# Designing a minibinder for a Glomeromycetes POZ domain-containing protein

Target sequence: MNCTLPIDFSNLLENPDDYDVKIIVGKEENIKEFKAHSLILSSRSIYFKNGLSARWARKEDGIIIFNKPNISPLVFEVIIKYIYTGLLYIKDNNEINLIDVAIAADELQLIEVFQQLEETLTGNRISL

Starting binder: NEIIRIFEPLIKKASSEQREALERLKRKYKESEKKIDDSDEESKAALVRVVLRLLFRALRKNQ

Structure prediction before any mutation:
């Protein structure tokens, strides 16, 4: 086989080589750090697109730092997977409230996410 | 809570397809509201804005 598979954006999330952004979410004992890529974040989030282009963006050793303490790690895992895959998936198991995801999505100005939130609400989820 | 009272007449008028979505939204709203401090006006405004946006989308017919 001489055809190389395309780079999977999901792989970049799980193995974040060459990351240039850290996103710190949550509060107190429930804080988590996410390593991410500015180009991918900007592709689906107007909030990150604007914040990553700002000259006043906080940097540590060349890595841009975002703090979002009002977003829980569980909610942000859904959000960042959406940013990297374009697909929103929320298990109906009471661990994650779809409204908490919607609030975070609104704050981060995610592109086209509310259509998928509506589909999750109605049970007409777009199949992966 | 004023927004919860909007759900009751809408659920009564909803088609069977819409009713399940509205009842699920109402249930999820109650769960989220419990987490918000009564003094936190910014979080309450965000909750209301998001719930109304989802409510209007759930009331739309097939697209």

All structures and binding effects here are computed estimates that only experiments could confirm.

## Mutant 1

Do the binder substitutions A21T and K61R compromise binding?

Result: No, they are predicted to strengthen it, and this mutant becomes the running best. On the binder's second helix, Thr21 keeps alanine's contact with target Thr122 and also reaches Leu121. On its third helix, Arg61 forms a salt bridge to target Glu118, where lysine had no steady partner. Either gain may offset the contacts that binder Leu25 and Lys28 lose around target Ile99.

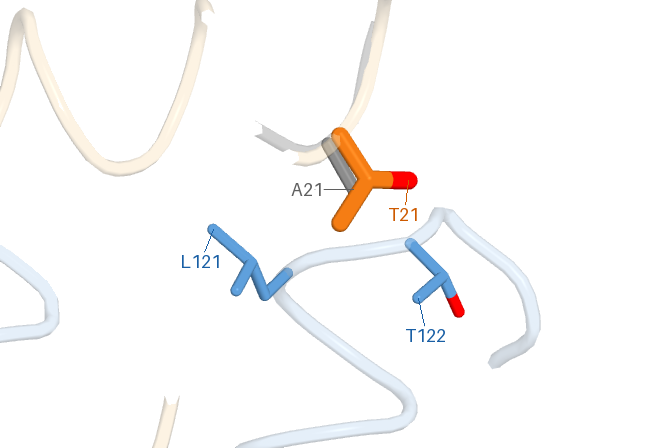
A21T beside target Leu121 and Thr122, with the old side chain gray, the new one orange and target residues blue. Dashes in these pictures mark polar contacts in a single prediction; some don't hold up in repeat predictions, and the text doesn't count them.

## Mutant 2

What verdict would you give K13P with A58L?

Result: Favourable; predicted binding goes up, and both join the running best. Binder position 13, in a loop, has no steady target contact before or after. In the third helix, Ala58 only grazes target Glu118, while Leu58 also brushes Leu121 and Thr122. Such light contacts explain little, though proline might stiffen the loop.

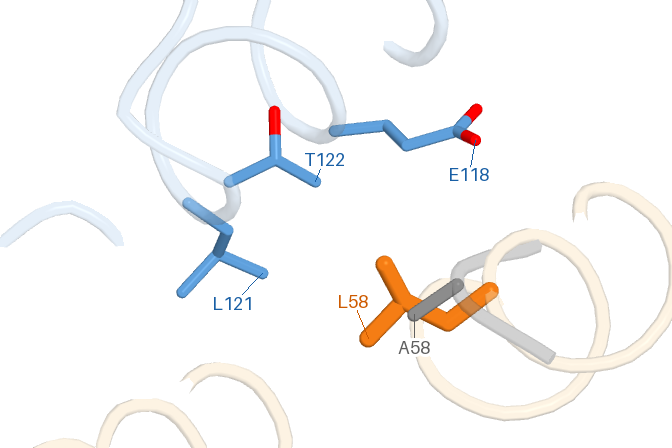
A58L with target Glu118, Leu121 and Thr122.

## Mutant 3

Would you keep or drop R53S with R57K?

Result: Drop it; predicted binding suffers badly, and no reliable complex emerges. In the running best, both third-helix arginines lie against target Phe114, and Arg57 also touches Gln115 and pairs with Glu118. Serine is probably too short to cover the ring, while lysine keeps the charge but lacks arginine's flat guanidinium group.

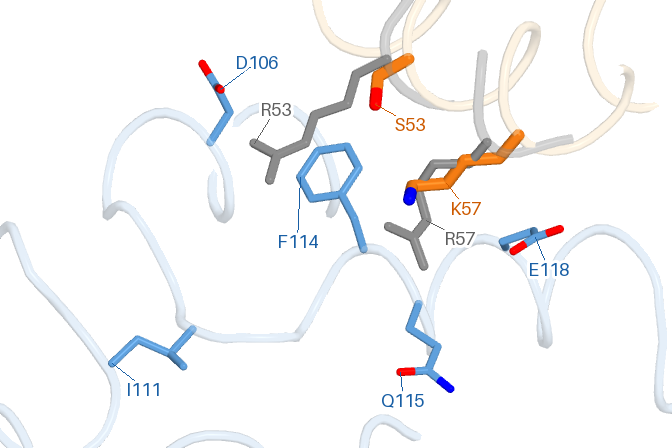
R53S and R57K near target Asp106, Phe114, Gln115 and Glu118.

## Mutant 4

Is L25Y with R57L a help, a hindrance or neither?

Result: A major hindrance in the prediction, leaving no dependable binding arrangement. Leucine at binder position 57 cannot reproduce the salt bridge to target Glu118. Tyrosine may also be too bulky where the second helix's Leu25 meets target Leu121.

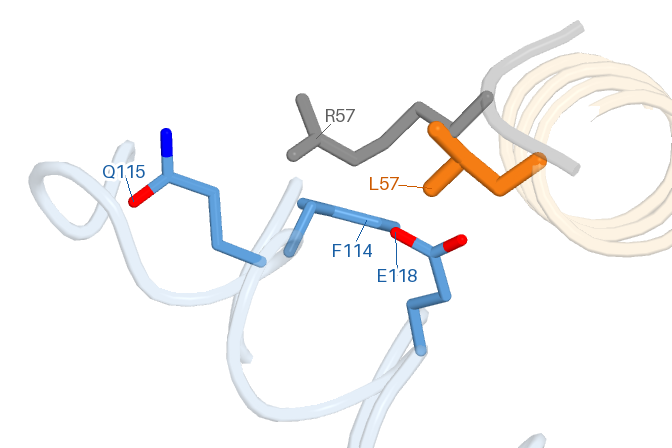
R57L with target Phe114, Gln115 and Glu118.

## Mutant 5

What do you predict for complex formation with L25I and L58F?

Result: It is predicted to be strongly disfavoured. Binder Ile25 still meets target Leu121, and Phe58 rests against Thr122. However, binder Arg57 loses its salt bridge to Glu118, and Arg61 loses contact with Thr122. The large ring may disturb these neighbours, a cost that new contacts from binder Lys28 and Ser32 to target Asn97 apparently cannot repay.

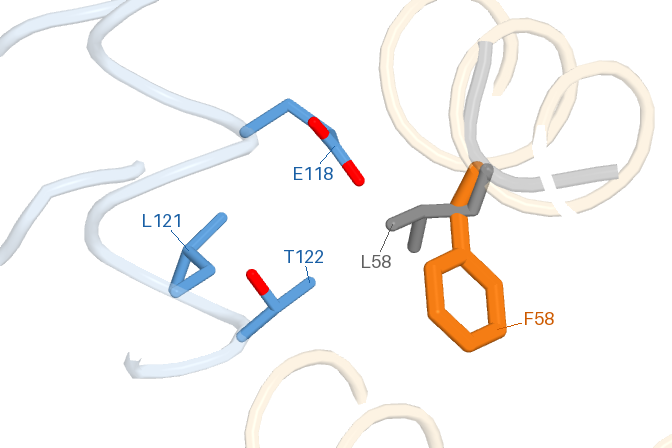
L58F with target Glu118, Leu121 and Thr122.

## Mutant 6

Does S32M with R53Y compromise binding?

Result: Yes, severely in the model, which cannot place the binder with confidence. In the running best, the second helix's Ser32 touches target Ile99 and hydrogen-bonds to Asp100, a bond methionine's side chain cannot donate. Tyrosine at binder position 53 could in principle contact target Phe114, but it removes a positive charge near Asp106. Either substitution could be responsible.

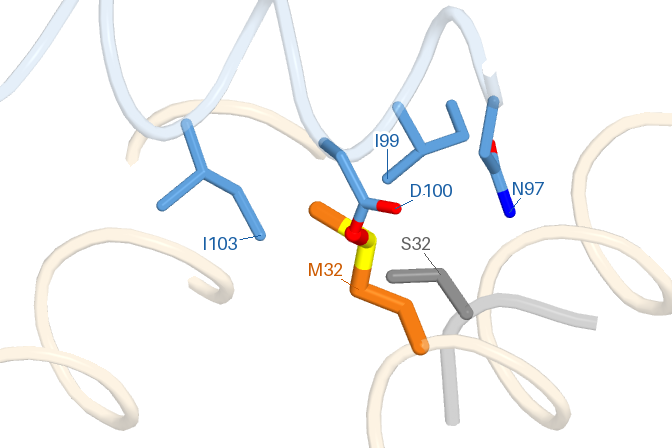
S32M with target Asn97, Ile99, Asp100 and Ile103.

## Mutant 7

What is your verdict on S32E with K35R?

Result: Unfavourable; predicted binding goes down. Binder Arg35 preserves lysine's salt bridge to target Asp100. Glu32 still touches target Ile99, but replaces serine's hydrogen bond with a negative charge close to Asp100. Repulsion between the two acids is the likeliest cause.

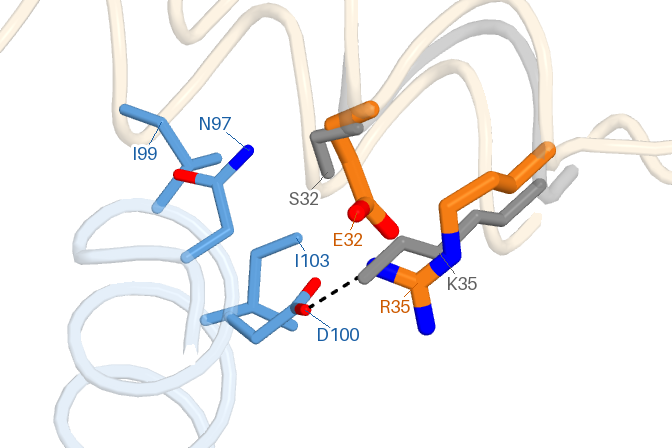
S32E and K35R with target Asn97, Ile99, Asp100 and Ile103.

## Mutant 8

Would you keep or drop L25V with K28A?

Result: Drop it; predicted binding falls sharply. Binder Val25 still touches target Leu121, while Ala28 retains the backbone hydrogen bond to Asn97 and adds contacts with Leu98 and Ile99. Binder Thr21 trades its Thr122 contact for a hydrogen bond to Leu121's backbone. These contacts hardly explain the loss, although two smaller side chains may fill the interface less well.

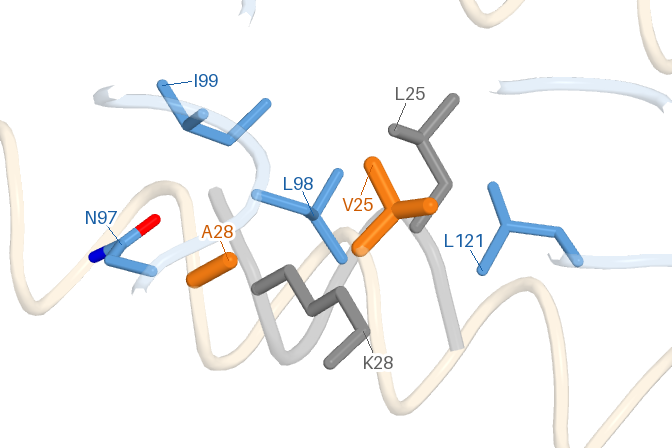
L25V and K28A with target Asn97, Leu98, Ile99 and Leu121.

## Mutant 9

Is L47A with V51T a help, a hindrance or neither?

Result: A predicted help, so both third-helix substitutions enter the running best. Binder Ala47 only brushes target Ile103, which leucine contacted more fully, and Thr51 skims Ile99 as valine did. Meanwhile, binder Ala46 gains contact with Ile103, and Leu54 with Leu117. Removing bulk may let the helix settle against the target's hydrophobic surface, though neither substitution is tested alone.

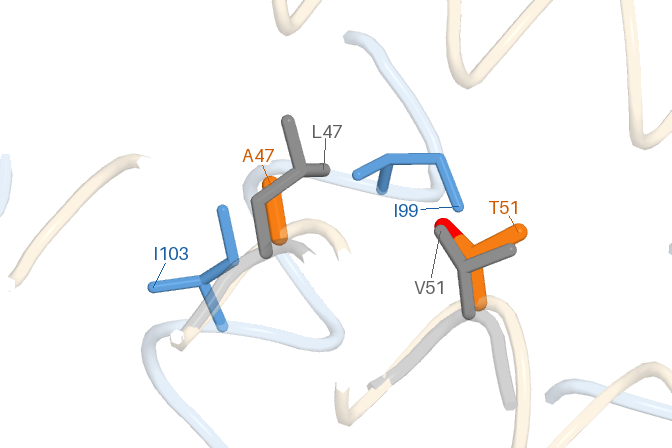
L47A and V51T with target Ile99 and Ile103.

## Mutant 10

How do you expect T21S with K28L to affect complex formation?

Result: It is predicted to be essentially unaffected, so the running best stands. Binder Ser21 touches target Leu121 and Thr122 more lightly than threonine. Leu28 keeps both the contact and the backbone hydrogen bond with target Asn97 and adds Leu98, while binder Arg57 gains packing against Glu118. Small gains and losses may cancel.

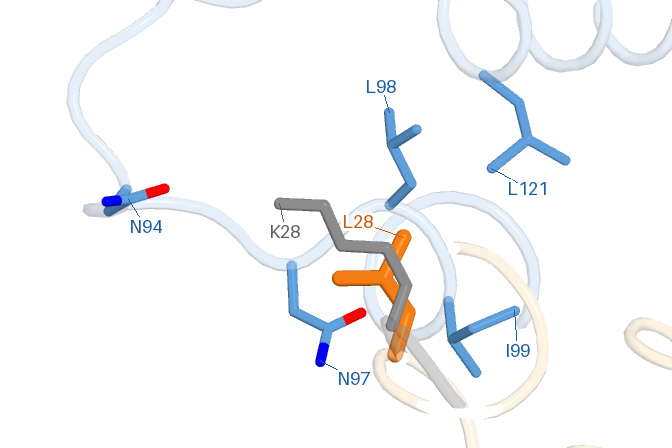
K28L with target Asn97, Leu98, Ile99 and Leu121.

## Mutant 11

Does K30R with K34A compromise binding?

Result: No, predicted binding is intact but no better, and neither substitution is carried forward. Both positions lie on the binder's second helix without steady target contacts before or after, which probably explains the indifference.

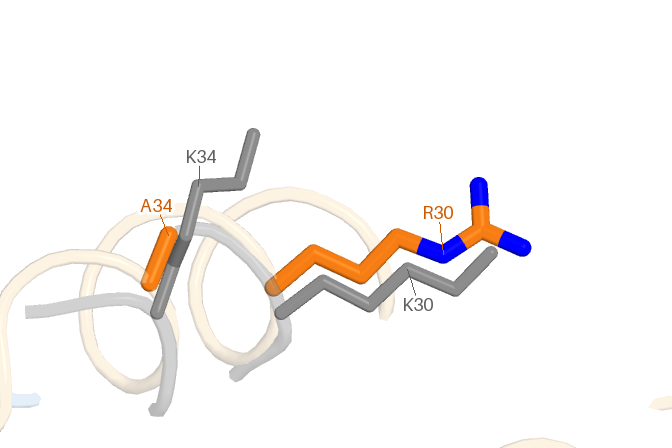
K30R and K34A, with no target residue close enough to be drawn.

## Mutant 12

What verdict would you give R49M with R61G?

Result: Very unfavourable; predicted binding drops steeply. The binder's third helix loses two salt bridges, from Arg49 to target Asp106 and from Arg61 to Glu118, along with Arg61's contact with Thr122. Neither replacement finds a steady partner. The binder shifts and its Ala46 leaves target Ile103, suggesting that one or both arginines help position the helix.

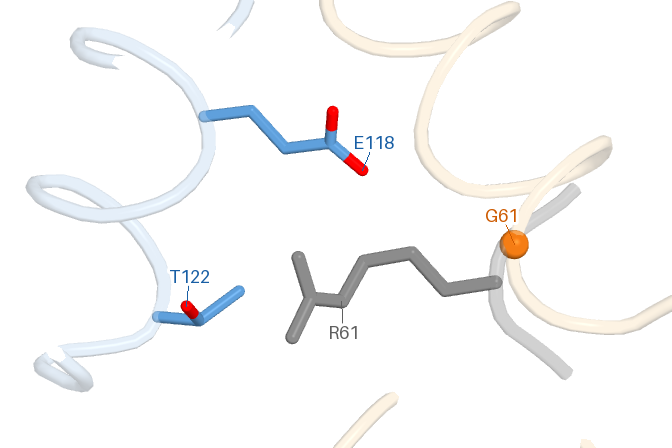
R61G with target Glu118 and Thr122.

## Mutant 13

Would you keep or drop T21S with S32E?

Result: Drop it; predicted binding is far poorer, with no trustworthy placement. Binder Thr21 normally touches target Leu121 and Thr122, but serine is tolerated there in mutant 10. Suspicion therefore falls on Glu32, which again replaces the hydrogen-bond partner of target Asp100 with an acid.

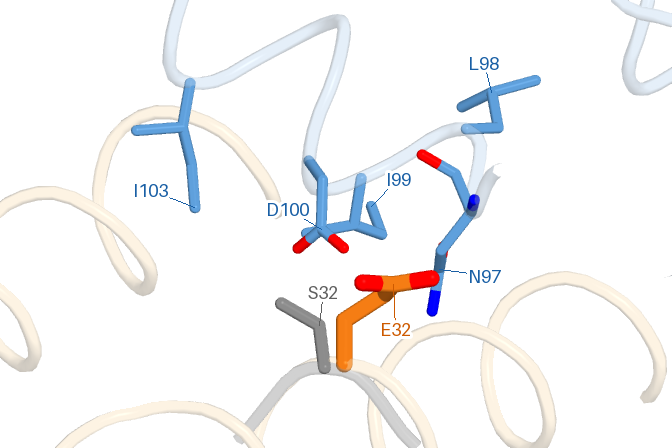
S32E laid onto the earlier design's pose, near target Asn97, Ile99, Asp100 and Ile103.

## Mutant 14

Is E17P with S32E a help, a hindrance or neither?

Result: A large predicted hindrance, and the binder's position again becomes uncertain. Binder Glu17 has no steady target contact, though proline could alter the second helix. Glu32 is common to three losing mutants, which supports a charge conflict with target Asp100. Mutant 7's milder loss might reflect compensation by Arg35.

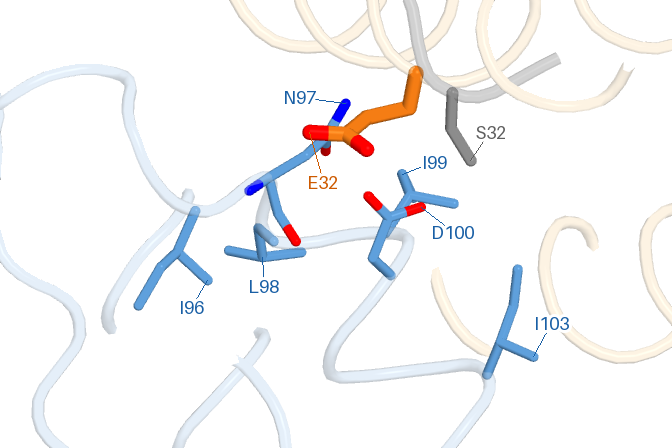
S32E laid onto the earlier design's pose, near target Ile96, Asn97, Ile99 and Asp100.

## Mutant 15

What do you predict for complex formation with T21S and E23T?

Result: It is predicted to stay about level, leaving the running best unchanged. Binder Ser21 keeps its contact with target Thr122 but gives up Leu121, and position 23 has no steady partner either way. Threonine's extra methyl group at position 21 again appears dispensable.

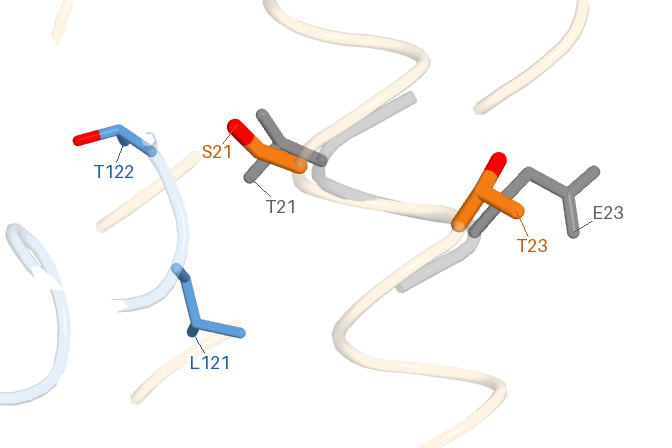
T21S and E23T with target Leu121 and Thr122.

## Mutant 16

Does V50I with R61L compromise binding?

Result: Yes, predicted binding is heavily compromised, and no convincing complex forms. Binder Val50 nestles among target Ala102, Ile103, Asp106 and Phe114, where isoleucine may be too large. Leu61 cannot form arginine's salt bridge to target Glu118, a loss shared with mutant 12. The two effects cannot be separated here.

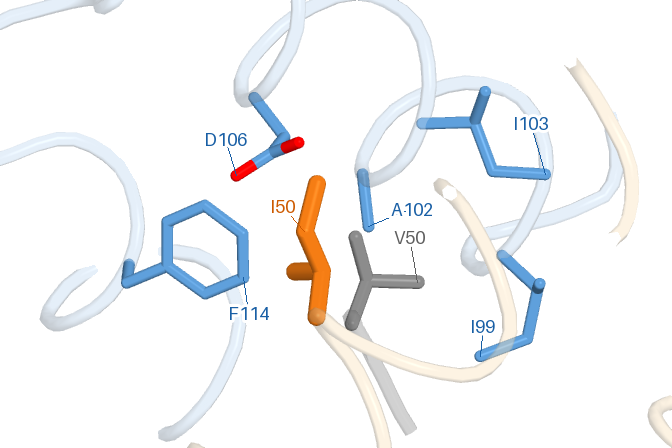
V50I laid onto the earlier design's pose, among target Ala102, Ile103, Asp106 and Phe114.

## What this target wants

The best design is mutant 9, which carries K13P, A21T, L47A, V51T, A58L and K61R. It is predicted to bind far better than the starting binder, with a confidently modelled interface.

Final binder: NEIIRIFEPLIKPASSEQRETLERLKRKYKESEKKIDDSDEESKAAAVRVTLRLLFRLLRRNQ

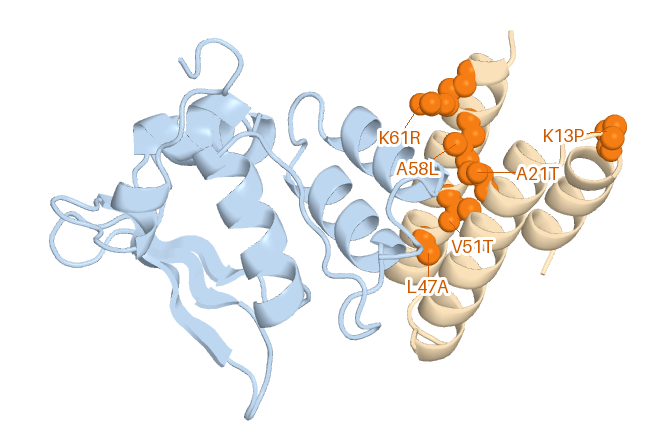
The final complex, with the target pale blue, the binder pale orange and side chains that differ from the start as orange spheres.

The predictions favour a hydrophobic centre flanked by positive charges. On the binder's third helix, Val50 fits among target Ala102, Ile103 and Phe114, and Leu54 meets Phe114, Leu117 and Leu121. Binder Ala46 covers target Ile103, with Ala47 and Thr51 favoured as a pair nearby. Binder Arg49 and Arg53 pair with target Asp106, and Arg57 and Arg61 with Glu118, while Arg53 and Arg57 also lie against Phe114.

On the binder's second helix, the predictions favour threonine or serine at 21 near target Thr122, Leu25 against Leu121, and Arg24 bonding to Leu121's backbone. Binder position 28 bonds to target Asn97 through its backbone and appears to accept lysine or leucine. Target Asp100 is best served by the binder's small hydroxyl-bearing Ser32 and positively charged Lys35.

The predictions argue against an acid at binder position 32 and against replacing the four third-helix interface arginines. Replacing Leu25, or adding bulk at 50 or 58, also looks risky, although each such substitution comes with a partner that could share the blame.